User: This nanobody is designed against a DUF695 domain-containing protein from Atheliaceae. How does it sit?

Target: MSFDPLPEHLMPVPGTRILPPVLHYGYAVPLDRIMSLDVLRPTPKRASPSTFLIARTVRQASEWLQENVFKARVVTATVMDDQAKFVFSLYTNYTAEERNGRADVCAVEEKVRDWLSTEGVDMEAKWYVDGDDWYWRWATASR

Starting nanobody: DVQLVESGGGLVQPGGSLRLSCAASESYLEFMTIAWYRQGPGEQRELVAVIRTNGKTEYADSVKGRFTISRDNAKNMVYLLMSNLRPEDTAVYYCNRGFGEPWGQGTQVTVSS

Modelled complex:
């Protein structure tokens, strides 16, 4: 599930009692695309891999790309979608005011787009719902 | 789309207990944050409990200390254990994995003398 542009009701409003879900602005890649990388070849022993194996593989892929391809830190997160995906996240609906248009964010985006192009993937950045923080939560709950 | 099926509801006396179950066919709930919601007569659907992929849980204030959400990855199930039930807990209970839609049929919990 993705949005372009971000719906106004999903922007956090200071002082409200209910906080919107977390959404990421960035580039979402299917998990099987990442699991096909030679350095990360999985070895599942059952019909589908465990949460631990998947999490390890995604972490290894992210670390390898950051060190060898992007030469920069790139935030990743799982996202709400029909397929297992993760997003290279530039910012969220909670940080967009601070980060949109910053030179360091633009530089990271360029590196992510360049890598995706070399992988034969042509996509635009969109808003994706976070795979864990997809619900509206009480602002009065403990931090 | 992942479809979730709720079960385990019923009629129970005040102070009683029930365990609700949330199941999905051919999908792995361990990769999903799962939430229980409820909708009482004439009321809006409200969030009751959440279990995140890392196992952390959150609860509505009205059920804290009485309800426990849990996950059994081997059985691909999420549960809501409801203890010390009160008449105001009467509702249709739904589990959900997504940003709203679609909702299952839910399971009715009725707490009465």
């Amino acid at each position: 599930m993705s949005f372009d542009p971000l719906p106004e009701h999903l922007m956090p409003v200071p002082g409200t009692r209910i906080l919107p879900p977390v959404l990421h602005y960035g580039y979402a890649v299917p998990l099987d695309r990442i699991m096909s990388l030679d350095v990360l070849r999985p070895t599942p022993k059952r019909a589908s891999p465990s949460t631990f194996l998947i999490a390890r593989t995604v972490r290894q892929a992210s670390e390898w790309l950051q060190e060898n391809v992007f030469k920069a830190r790139v935030v990743t997160a799982t996202v709400m979608d029909d397929q297992a995906k993760f997003v290279f996240s530039l910012y969220t609906n909670y940080t967009a005011e601070e980060r949109n248009g910053r030179a360091d964010v633009c530089a990271v985006e360029e590196k992510v787009r360049d890598w995706l192009s070399t992988e034969g993937v042509d996509m635009e950045a969109k808003w994706y719902v976070d795979g864990d923080d997809w619900y509206w939560r009480w602002a009065t709950a403990s931090r | 789309d992942v479809q979730l099926v709720e079960s385990g509801g019923g009629l129970v006396q005040p102070g009683g207990s029930l365990r609700l179950s949330c199941a999905a066919s051919e999908s792995y709930l361990e990769f999903m944050t799962i939430a229980w919601y409820r909708q009482g007569p004439g009321e809006q659907r409200e969030l009751v409990a959440v279990i995140r992929t890392n196992g952390k849980t959150e609860y509505a204030d009205s059920v804290k200390g009485r309800f426990t959400i849990s996950r059994d990855n081997a059985k691909n199930m999420v549960y809501l254990l409801m203890s010390n039930l009160r008449p105001e807990d009467t509702a249709v209970y739904y589990c959900n994995r997504g940003f709203g839609e679609p909702w299952g049929q839910g399971t009715q919990v009725t707490v009465s003398s």

Model: The structures and binding outcomes here are all computed, not measured. Numbering runs sequentially along each chain, without an antibody scheme.

The nanobody gathers around the target's D132–Y135 loop. Its T33 and T53 hydrogen-bond to D132, R52 forms a salt bridge with D133, A35 and Y37 rest against W134, and L47, V50 and E58 meet Y135. In CDR3, F99 lies on a hydrophobic target patch including F3, L10 and P21.

User: Evaluate Y28F with E30D: is the predicted binding better, worse or equivalent?

Model: Worse, so the starting design remains the baseline, the best so far. Neither CDR1 position holds a steady target contact before or after. The pose shifts, but the contacts don't explain the loss.

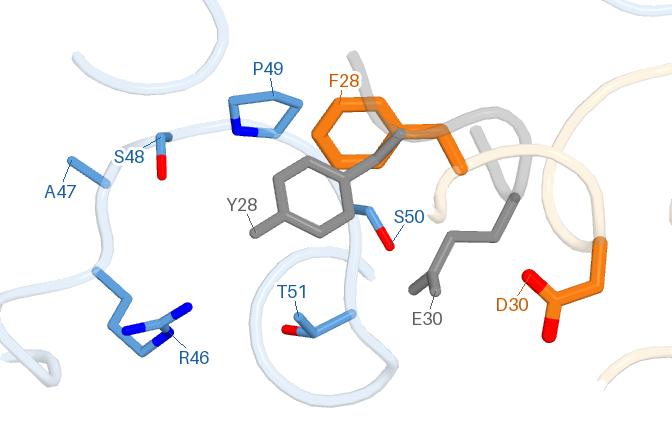
Y28F and E30D near target R46–T51, with old side chains gray, new ones orange and target residues blue. These views use one predicted model apiece and draw its polar contacts as dashes; the text counts only contacts that most of the models share.

User: Is the A35D, F99L variant predicted to bind more tightly than the baseline?

Model: No, far less tightly, and it has no reliable pose. In CDR1, A35D puts a charge where a methyl group meets target W134, while F99L removes the ring from the hydrophobic patch. Either could be responsible.

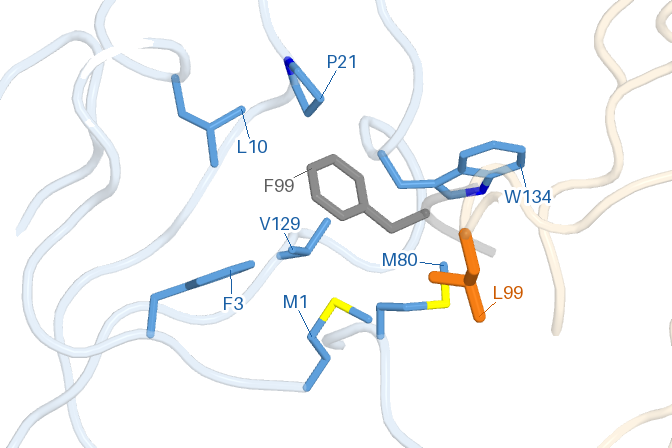
F99L overlaid on the earlier pose, with target F3, L10, P21 and V129.

User: Estimate whether R97Y improves, impairs or maintains binding.

Model: It likely impairs it. In CDR3, R97 only grazes target M80 and W134, and the tyrosine variant cannot be placed with confidence. Such faint contacts don't account for the drop.

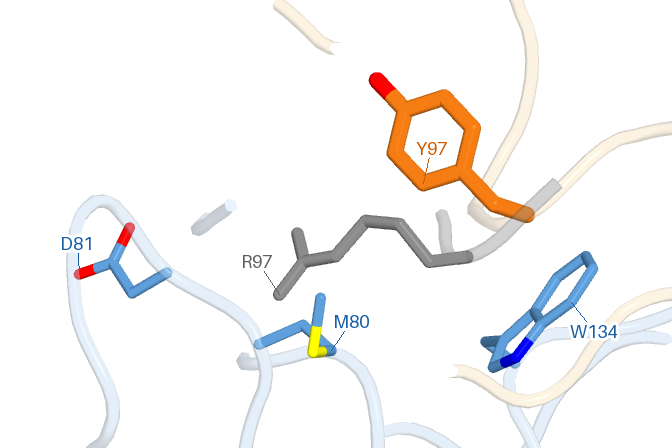
R97Y beside target M80, D81 and W134.

User: Does R97Y together with G98S make the nanobody stickier in the model?

Model: Yes, predicted stickier, and this becomes the baseline. Both positions previously just brushed target M80 and W134. Now both press against M80, and Y97 makes a backbone hydrogen bond with W134. The pose shifts, bringing the nanobody's V2 and M32 onto M80 too, while its T33 stops packing against W134.

Since R97Y alone fares worse, G98S matters here, perhaps by restraining the loop so the ring can settle against the methionine. Whether serine would help alone is unknown.

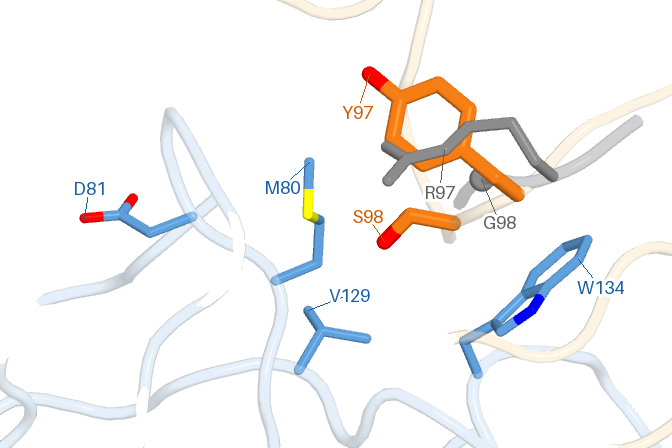
R97Y and G98S with target M80, D81, V129 and W134.

User: Compare the V50S variant with the baseline: which is expected to bind more tightly?

Model: Neither; they look equivalent, so V50 stays. Serine keeps this CDR2 position against target Y135 and adds a hydrogen bond to it. However, the nanobody's R52 loses its own bond to Y135, and V2 leaves M80, so the changes may cancel.

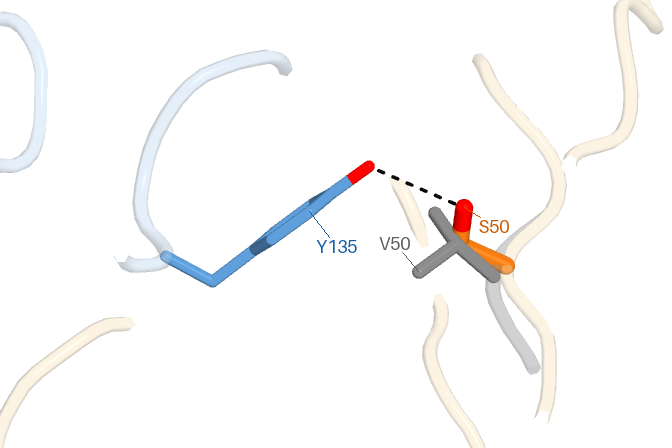
V50S next to target Y135.

User: Is it fair to say that T33P outperforms the baseline in predicted binding?

Model: No, it underperforms badly, with no dependable pose. In CDR1, T33 hydrogen-bonds with target G131, D132 and W134, using its backbone as well as its side chain. Proline has neither a hydroxyl nor a backbone NH, so it probably dismantles that network.

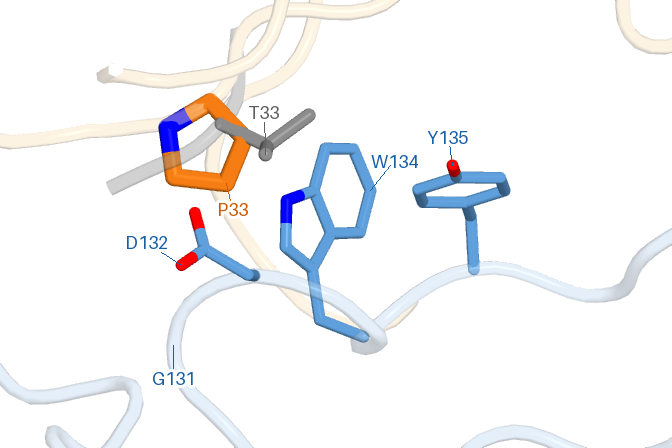
T33P with target G131, D132, W134 and Y135.

User: How does F31I rate in the predictions: better, worse or equivalent?

Model: Better, and it is carried forward. In CDR1, F31 touches the target's L31, T51, I54 and T78. Isoleucine keeps only I54 and T78, while the nanobody's E30 gains I54 and T33 returns to W134, though it loses some other contacts. A compact hydrophobic side chain may let the loop seat more comfortably.

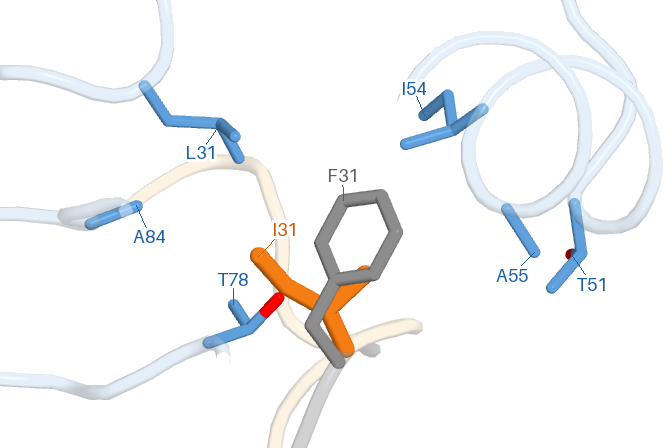
F31I among target L31, T51, I54 and T78.

User: Should M32T with E101A bind more tightly than the baseline?

Model: Yes, the prediction is tighter, making this the new baseline. In CDR1, M32 leans on target M80, whereas T32 sits against G131 and hydrogen-bonds to its backbone. Neighboring T33 regains its bond to the backbone of D132. Position 101 in CDR3 has no lasting contact either way. The threonine is the more visible explanation, but neither mutation appears alone.

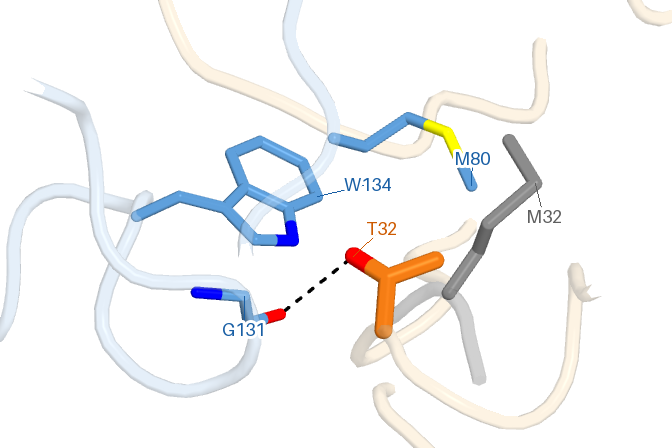
M32T near target M80, G131 and W134.

User: What is the likely effect of T33Y with A35T on binding?

Model: It is predicted to impair binding severely, and no convincing pose emerges. Tyrosine is much bulkier than the T33 nestled against the target's G131–Y135 loop, and threonine adds a branch where A35 meets W134. Crowding is plausible at either site.

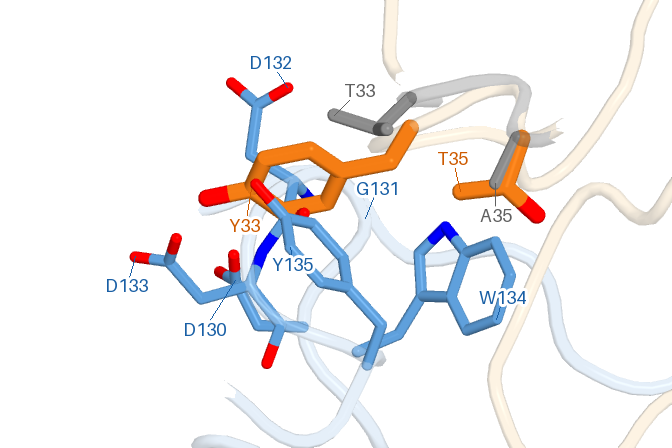
T33Y and A35T overlaid on the earlier pose, with target D130–Y135.

User: Is the N96D, S98Y variant expected to be stickier?

Model: No, far less sticky in the model, with its placement uncertain. In this baseline, CDR3's N96 skims target W134, and S98 skims M80, V129 and W134. A new charge or a large ring may fit poorly beside these nonpolar residues, but their effects can't be separated.

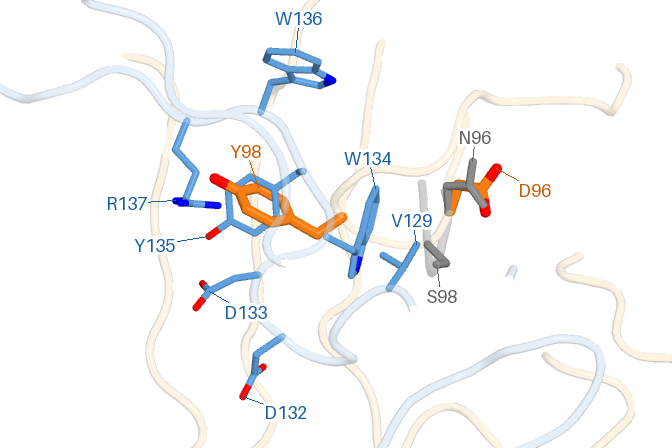
N96D and S98Y overlaid on the earlier pose, with target V129 and D132–R137.

User: Between T33K and the baseline, which has the tighter predicted binding?

Model: The baseline, by a wide margin; the variant finds no trustworthy pose. Lysine might seem a natural partner for target D132, but its long, flexible chain probably cannot reproduce threonine's short-range hydrogen bonding to that residue.

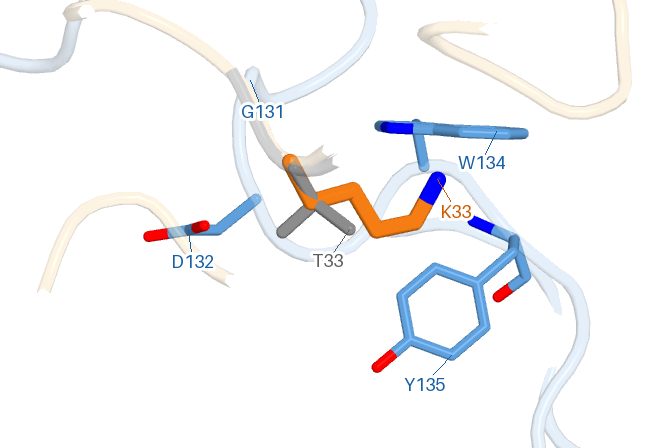
T33K overlaid on the earlier pose, with target G131, D132, W134 and Y135.

User: Do the predictions put Y28F with G100K ahead of the baseline?

Model: No, they are on par, and the baseline stands. By now the nanobody's Y28 lies against target L31, M35, I54 and A84 and hydrogen-bonds to D32. Phenylalanine gives these up for M80. In CDR3, G100 hardly reaches target M1, whereas lysine contacts M1, F3 and V129 and forms a salt bridge with D81. A gain at one site may offset a loss at the other.

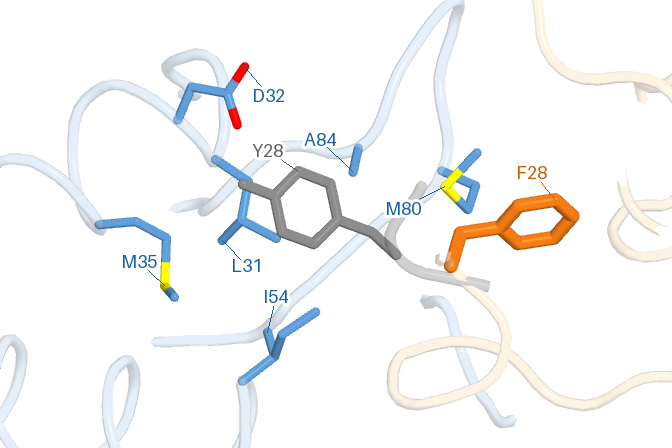
Y28F with target L31, D32, M35, I54, M80 and A84.

User: Evaluate I31L: better, worse or equivalent as modelled?

Model: Equivalent, so isoleucine stays. It currently touches the target's L31, T78, M80 and A84, while leucine keeps T78 and turns to I54 and A55. This largely hydrophobic surface seems to accept either shape.

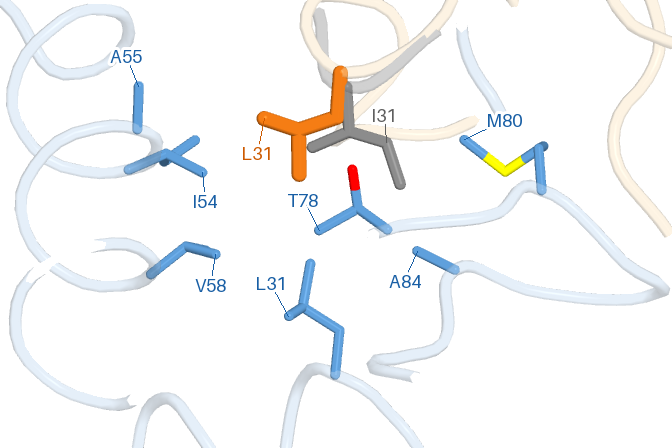
I31L among target L31, I54, A55, T78, M80 and A84.

User: Is T33L predicted to bind more tightly?

Model: No, much less tightly. Leucine still rests against target D132, W134 and Y135, but threonine's hydrogen bonds vanish, and the nanobody's Y28 loses target L31 and D32. Together with the other replacements here, this suggests the site needs a small hydrogen-bonding residue, and packing cannot substitute.

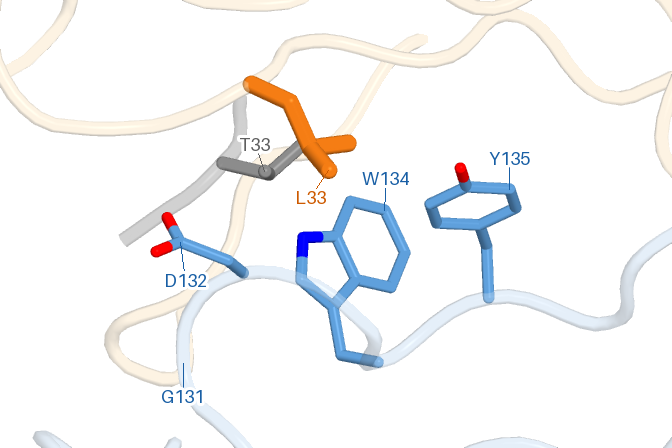
T33L with target G131, D132, W134 and Y135.

User: Estimate whether I31F with T53P improves, impairs or maintains binding.

Model: It likely impairs it greatly. Phenylalanine trades isoleucine's contacts for target I54 alone. In CDR2, T53 hydrogen-bonds to target D132 through both backbone and side chain, while proline merely grazes T51 and D132. The nanobody's Y28 also loses target L31 and D32. Both mutations may contribute, since F31 already fares worse than isoleucine in an earlier design.

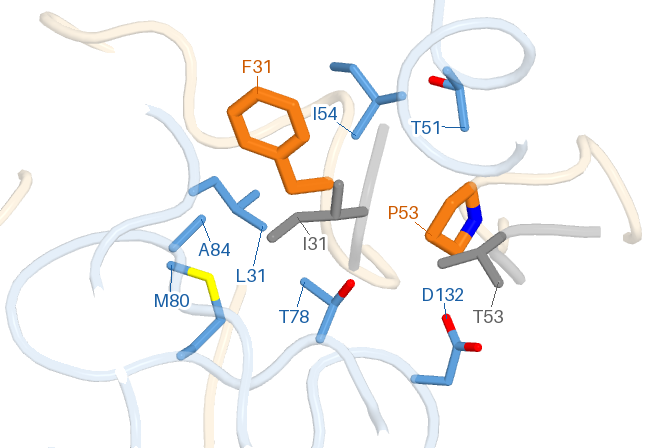
I31F and T53P with target L31, T51, I54, T78 and D132.

User: Which design comes out best overall?

Model: The one carrying F31I, M32T, R97Y, G98S and E101A. It is predicted to bind far better than the start, with a confidently modelled interface.

Final nanobody: DVQLVESGGGLVQPGGSLRLSCAASESYLEITTIAWYRQGPGEQRELVAVIRTNGKTEYADSVKGRFTISRDNAKNMVYLLMSNLRPEDTAVYYCNYSFGAPWGQGTQVTVSS

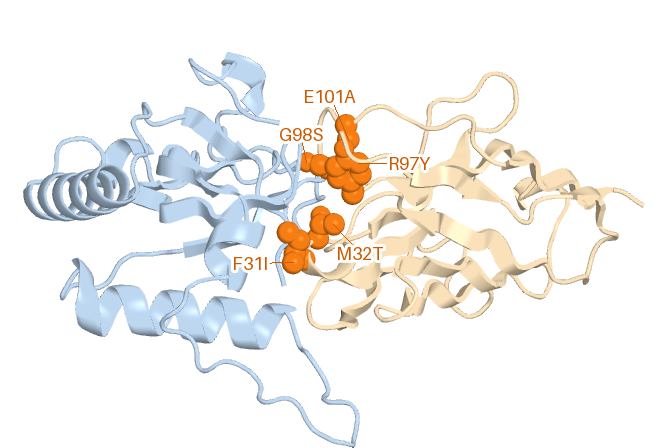
The final complex, with the target pale blue, the nanobody pale orange and side chains that differ from the start as orange spheres.

User: What does this target want from a binder?

Model: The predictions favor small hydrogen-bonding residues along the target's G131–Y135 loop. Threonines at nanobody positions 32, 33 and 53 engage G131 and D132, with T33 the best supported, and R52 pairs with D133. The nanobody's A35 and Y37 cover target W134, and either valine or serine at 50 suits Y135.

Around that loop, they favor hydrophobic packing: nanobody Y28 and isoleucine or leucine at 31 on the target surface around I54, T78 and A84, Y97 on M80 when accompanied by S98, and F99 on F3, L10 and P21.

They argue against proline, lysine or leucine at 33, phenylalanine at 31, and R97Y alone. Proline at 53, aspartate at 35 or 96, threonine at 35, tyrosine at 33 or 98, and leucine at 99 also warrant caution, though each appears only in a pair of mutations.